Target, a Fis family bacterial regulatory protein from Propionibacteriaceae (possibly a single domain): MSNTPRQQAAAEVRAAIARSGANHQDVADALGISRRGLTRKLGGERPFTVDEFVKVAAITSTDAGSLLNAAYGISGEQVA

Starting antibody Fv: VH: QVQLQESGPGLVKPSETLSLTCSVSGASLSGRYWIWIRQPAGKGLEWIGRFHLLLPTKYNPSLRSRVTMSVDTSKNQFSLKLTSVTAADTAVYYCAREELRYGKGLTIVYWGQGTLVTVSS VL: DIQMTQSPATLSASVGDRVSITCRASQSVESWLAWYQQKPGKAPKLLIYKASNLQSGVPSRFSGSGSGSEFTLTISSLQPDDFAIYYCQQNQSTPKTFGQGTKVEIK

Numbering is sequential along each chain. HC and LC mark the antibody's heavy and light chains, and unmarked residues belong to the target.

The site joins helical residues, including S20, D26, D29, A30, A58 and I59, with loop residues such as G21 and N23. At the start, HC Y33, HC L55 and HC L100 surround I59, while HC R50 and LC K96 form salt bridges with D26. All structures and binding effects here are computed estimates that experiments would have to confirm.

## Trial 1: HC Y102Q

HC Y102, in CDR-H3, only grazes S20. What happens when glutamine replaces it?

Prediction: The design binds better and becomes the current lead. HC Q102 has no steady target contact, so the interface offers no direct explanation. A flexible polar side chain may suit this loop better than a ring.

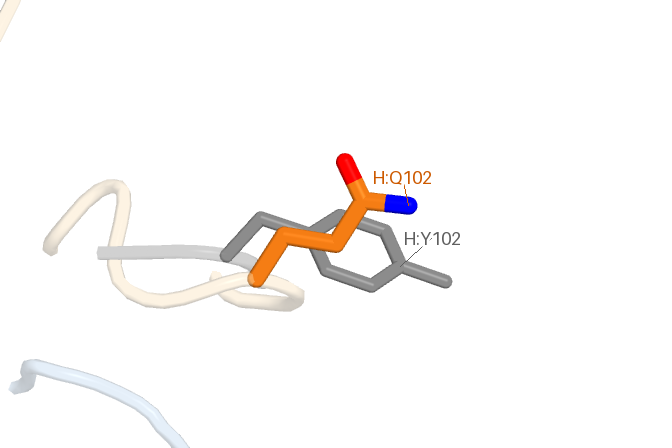
HC Y102Q with no target residue in range; close-ups show old side chains in gray, new ones in orange and target residues in blue. These views use one predicted model apiece and draw its polar contacts as dashes; the discussion ignores those that don't recur across predictions.

## Trial 2: LC N91Y

LC N91, in CDR-L3, makes a backbone hydrogen bond to N23. How does tyrosine fare here?

Prediction: Predicted affinity falls, and asparagine stays. The backbone bond survives, leaving the cause unclear.

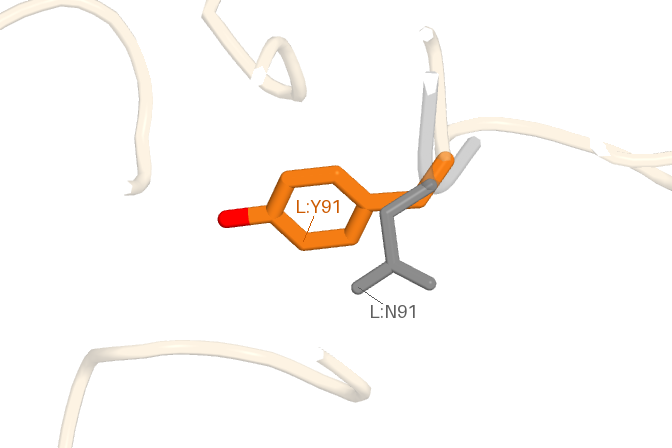
LC N91Y, with no target residue near enough to draw.

## Trial 3: LC S93W

LC S93 brushes Q25. What does a much larger side chain do?

Prediction: The variant is less likely to bind, by the model, and is dropped. Tryptophan lies against Q25 and R35, and LC T94 gains a hydrogen bond to D29, but LC Q92 loses its backbone bond to N23. The added bulk may displace CDR-L3.

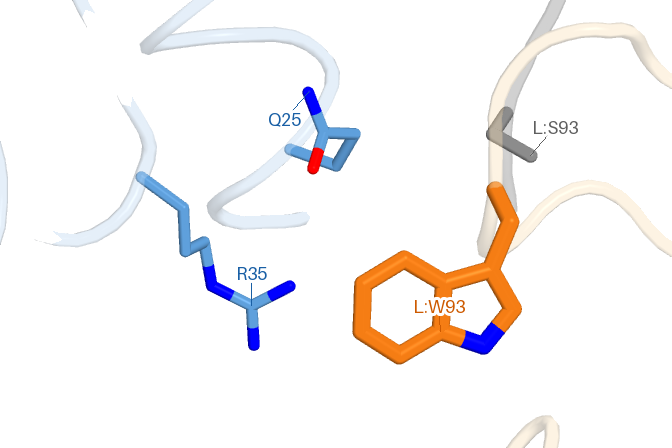
LC S93W with target Q25 and R35.

## Trial 4: HC K58Q + L106R

HC K58, in CDR-H2, rests against D29, and HC L106, in CDR-H3, against D26. What follows from substituting both?

Prediction: Predicted affinity rises, and both substitutions join the current lead. HC Q58 hydrogen-bonds to D29, although HC R50 loses its salt bridge there. HC R106 lies against I59 and bonds to its backbone. Arginine's long stem and donor-rich tip plausibly suit that spot, but neither substitution can be credited alone.

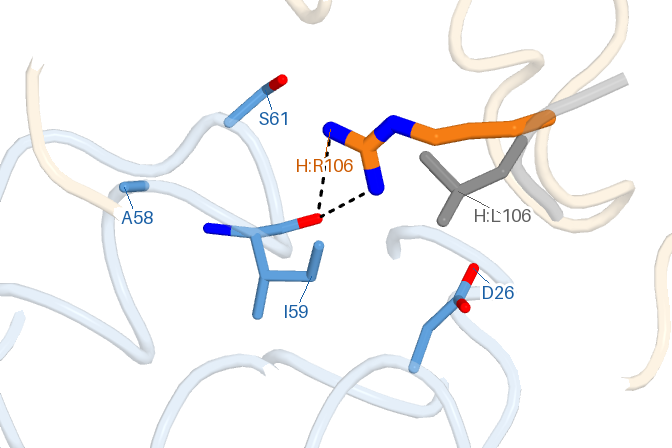
HC L106R with target D26, A58, I59 and S61.

## Trial 5: HC R32Y

HC R32, in CDR-H1, has no steady contact with the target. What is the effect of tyrosine?

Prediction: The design binds far worse, so arginine stays. Tyrosine makes no steady contact either. HC R106 gains a salt bridge with D26, but HC L100 leaves S20 and T60, and HC G103 loses its backbone bond to R19. HC R32 may help position CDR-H3 indirectly.

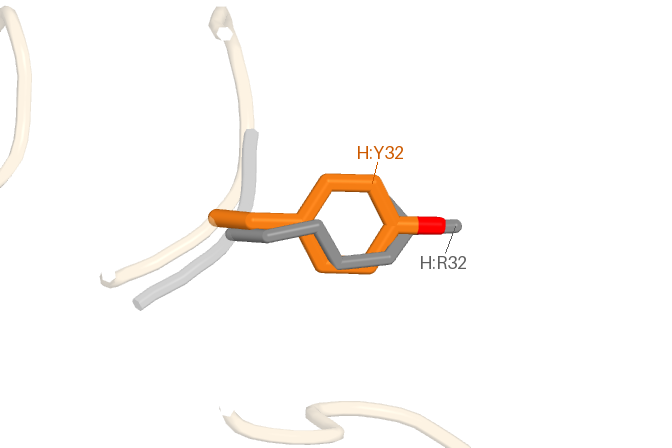
HC R32Y, with no target residue in range.

## Trial 6: HC V109H

HC V109, at the base of CDR-H3, also lacks steady target contacts. How does histidine compare?

Prediction: Binding is less likely, by the model, and the current lead stands. Histidine stays off the target, yet the HC Q58 bond to D29, the HC G103 bond to R19 and the HC P56 contact with A30 disappear. A change at the loop's base may shift how the antibody sits.

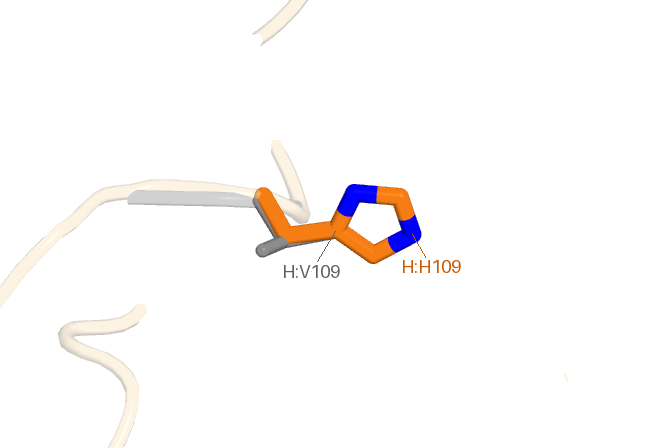
HC V109H, with the old binder overlaid on the new pose and no target residue in range.

## Trial 7: HC L55G

HC L55, in CDR-H2, nestles among A30, K55, A58 and I59. What if its side chain is removed?

Prediction: Predicted affinity drops sharply, and leucine is kept. Glycine only skims A58. HC H52 and HC P56 pick up contacts with A58 and K55, but apparently cannot replace a leucine filling this largely nonpolar patch.

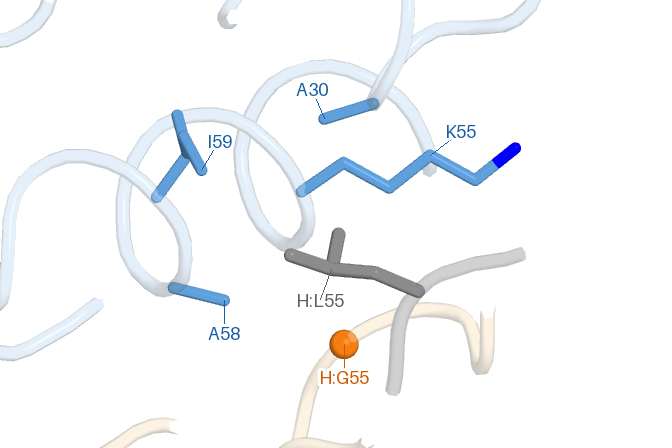
HC L55G with target A30, K55, A58 and I59.

## Trial 8: HC G105S

HC G105 bonds to G21, backbone to backbone. What does a small side chain change?

Prediction: The variant is much less likely to bind, by the model, and is discarded. Serine has no steady target contact, HC L100 leaves S20, and HC E98 comes near the like-charged D26. Glycine probably permits a loop shape or close approach that serine hinders.

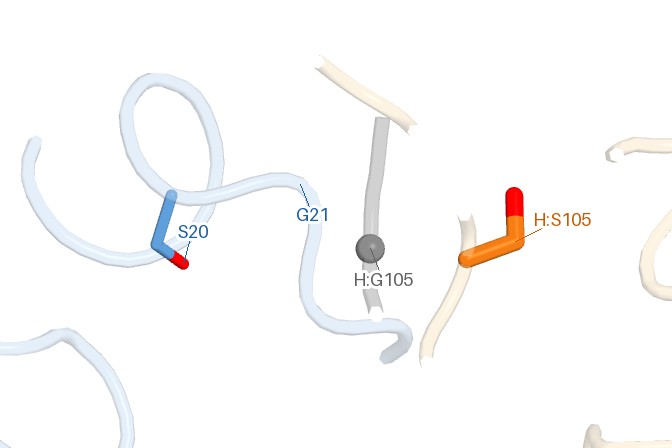
HC G105S with target S20 and G21.

## Trial 9: HC Q58N + G103Q

HC Q58 hydrogen-bonds to D29, while HC G103 pairs with the backbone of R19 and S20. How does shortening one and enlarging the other play out?

Prediction: The pair binds far worse and is not kept. Both new residues lose those bonds, and HC G105 loses its bond to G21. Asparagine may be too short and glutamine may distort CDR-H3, but their effects cannot be separated.

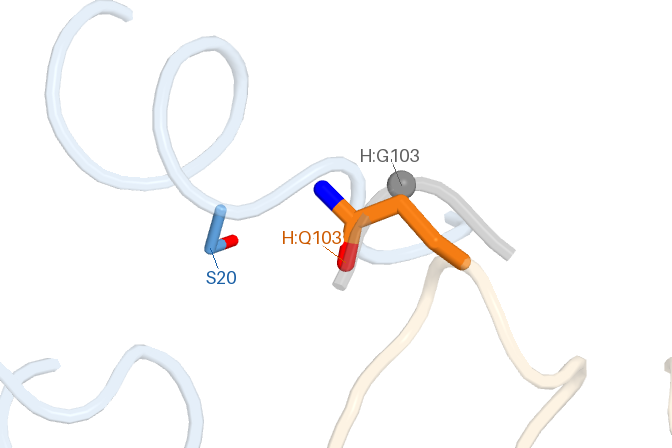
HC G103Q with target S20, the old binder overlaid on the new pose.

## Trial 10: HC R106I + LC W32Y

HC R106 lies against I59 and bonds to its backbone, and LC W32 rests on N23. What comes of isoleucine and tyrosine?

Prediction: Predicted affinity falls steeply, so neither is adopted. Tyrosine still meets N23, whereas isoleucine merely grazes D26, and the HC G105 bond to G21 goes. Isoleucine's side chain cannot hydrogen-bond, which is a plausible cause, though the smaller LC ring may contribute.

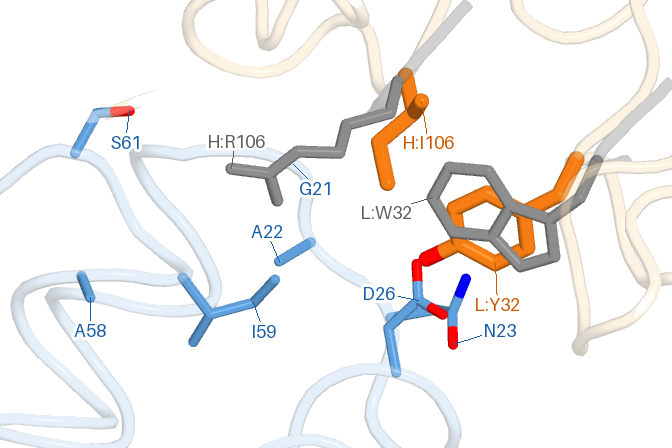
HC R106I + LC W32Y with target G21, A22, N23, D26, A58, I59 and S61.

## Trial 11: HC L55M

HC L55 contacts A30, K55, A58 and I59. How does another hydrophobic side chain perform?

Prediction: The design binds much worse, and leucine remains. Methionine reaches the same residues, but HC L54 loses A58 and HC P56 loses A30. Leucine's branched shape may seat the loop better, although these changes only partly explain so large a drop.

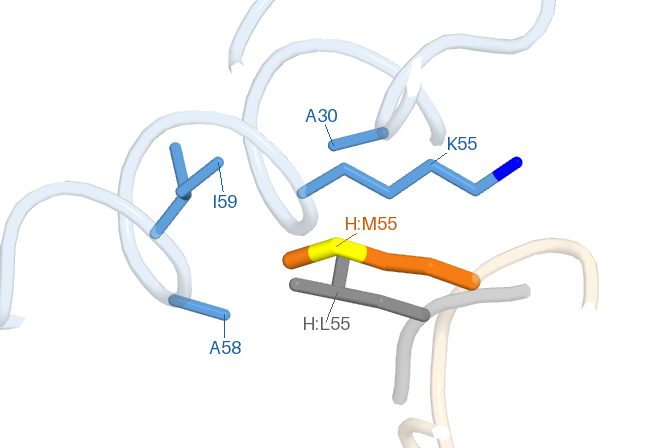
HC L55M with target A30, K55, A58 and I59.

## Trial 12: HC L55M + LC S93N

HC L55 sits in that same patch, and LC S93 brushes Q25. What happens when methionine comes with an LC asparagine?

Prediction: Binding is far less likely than for the current lead, by the model, and both are dropped. Asparagine also just brushes Q25, and HC L54 again loses A58. Methionine is the likely cause, given its result alone.

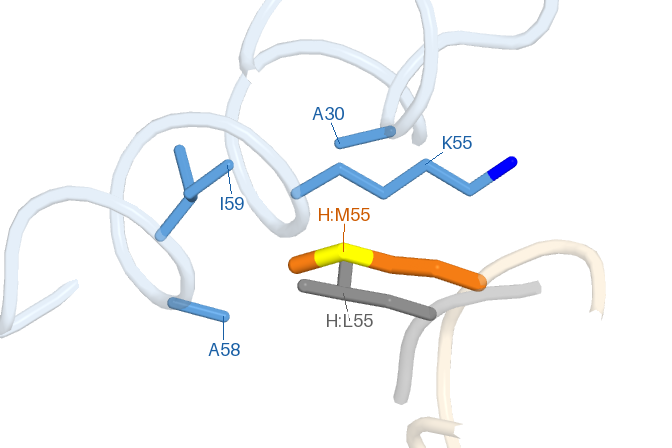
HC L55M with target A30, K55, A58 and I59.

## Trial 13: HC R106S

HC R106 extends to I59 and its backbone. How does a short polar residue do instead?

Prediction: Predicted affinity falls, and arginine is retained. Serine bonds to D26 instead, and HC H52 bonds to the A58 backbone, but the HC Q58 bond to D29 and the HC G103 bond to S20 are lost. This position seems to need reach as well as polarity.

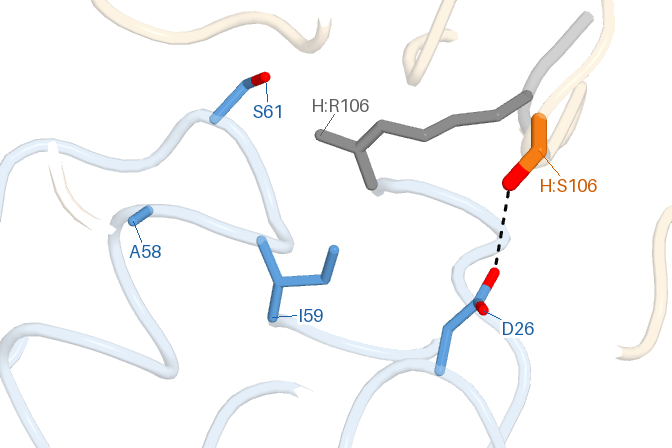
HC R106S with target D26, A58, I59 and S61.

## Trial 14: LC N91R

LC N91 bonds to N23 through its backbone. What does arginine do here?

Prediction: The design binds better and becomes the current lead. The N23 bond persists. HC R106 adds bonds to the A58 backbone and S61, HC G105 switches from G21 to S20, and HC L100 leaves T60. Since asparagine, tyrosine and arginine all keep the N23 bond, the gain may come from repositioning CDR-H3.

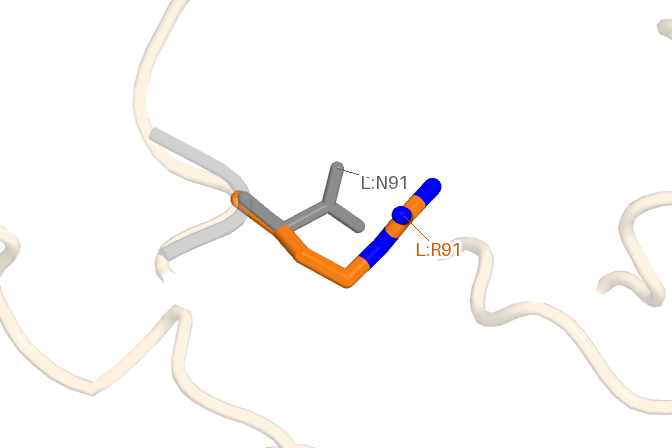
LC N91R, with no target residue near enough to draw.

## Trial 15: HC G103R

HC G103 pairs with the backbone of R19 and S20. What happens with arginine?

Prediction: The variant is less likely to bind, by the model, so glycine stays. Arginine keeps the R19 bond and lies against that residue, but both it and HC G105 lose their backbone bonds to S20. HC R106 moves toward S20, losing its A58 bond and I59 packing. A side chain here probably disturbs the loop's fit.

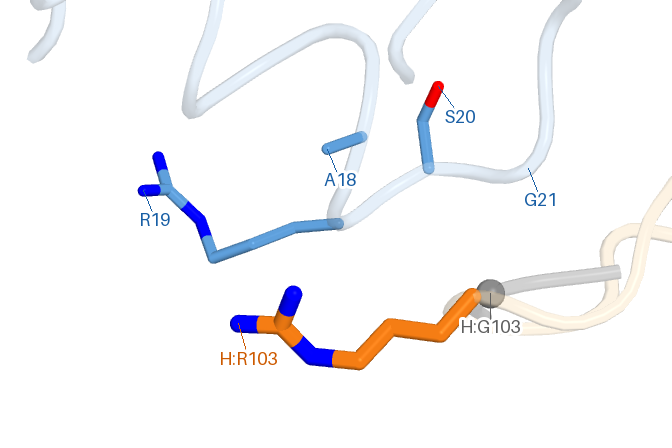
HC G103R with target A18, R19, S20 and G21.

## What the predictions favor

The best design carries HC K58Q + Y102Q + L106R and LC N91R. It is predicted to bind far better than the start, and its modelled interface is confident.

Final sequence: VH: QVQLQESGPGLVKPSETLSLTCSVSGASLSGRYWIWIRQPAGKGLEWIGRFHLLLPTQYNPSLRSRVTMSVDTSKNQFSLKLTSVTAADTAVYYCAREELRQGKGRTIVYWGQGTLVTVSS VL: DIQMTQSPATLSASVGDRVSITCRASQSVESWLAWYQQKPGKAPKLLIYKASNLQSGVPSRFSGSGSGSEFTLTISSLQPDDFAIYYCQQRQSTPKTFGQGTKVEIK

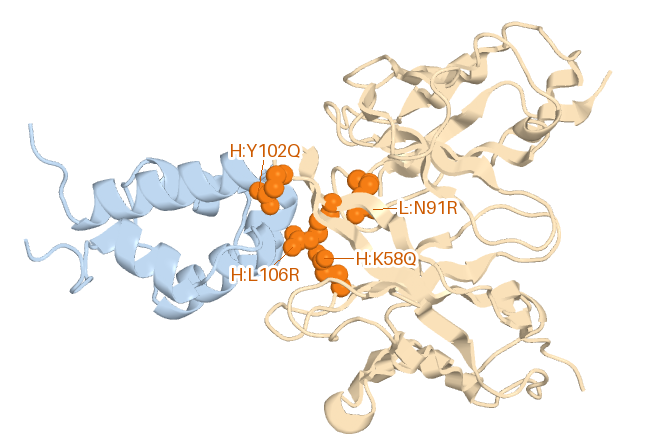
The final complex, with the target in pale blue, the binder in pale orange and substituted side chains as orange spheres.

The predictions favor leucine at HC 55 on the A30, K55, A58 and I59 patch, flanked by HC Y33, HC L54 and HC P56. They favor glycines at HC 103 and HC 105 for backbone pairing with R19 and S20, and arginine at HC 106 to reach A58, I59 and S61.

On the acidic side, HC R50 and LC K96 pair with D26, and HC Q58 bonds to D29. LC W32 and the LC 91 backbone meet N23. Arginine is preferred at LC 91, and glutamine over tyrosine at HC 102.

The predictions disfavor adding side chains at those glycines, shortening HC R106, exchanging HC L55 for glycine or methionine, and placing large aromatics at LC 91 or LC 93. HC R32 and HC V109 also appear worth keeping, although neither steadily touches the target.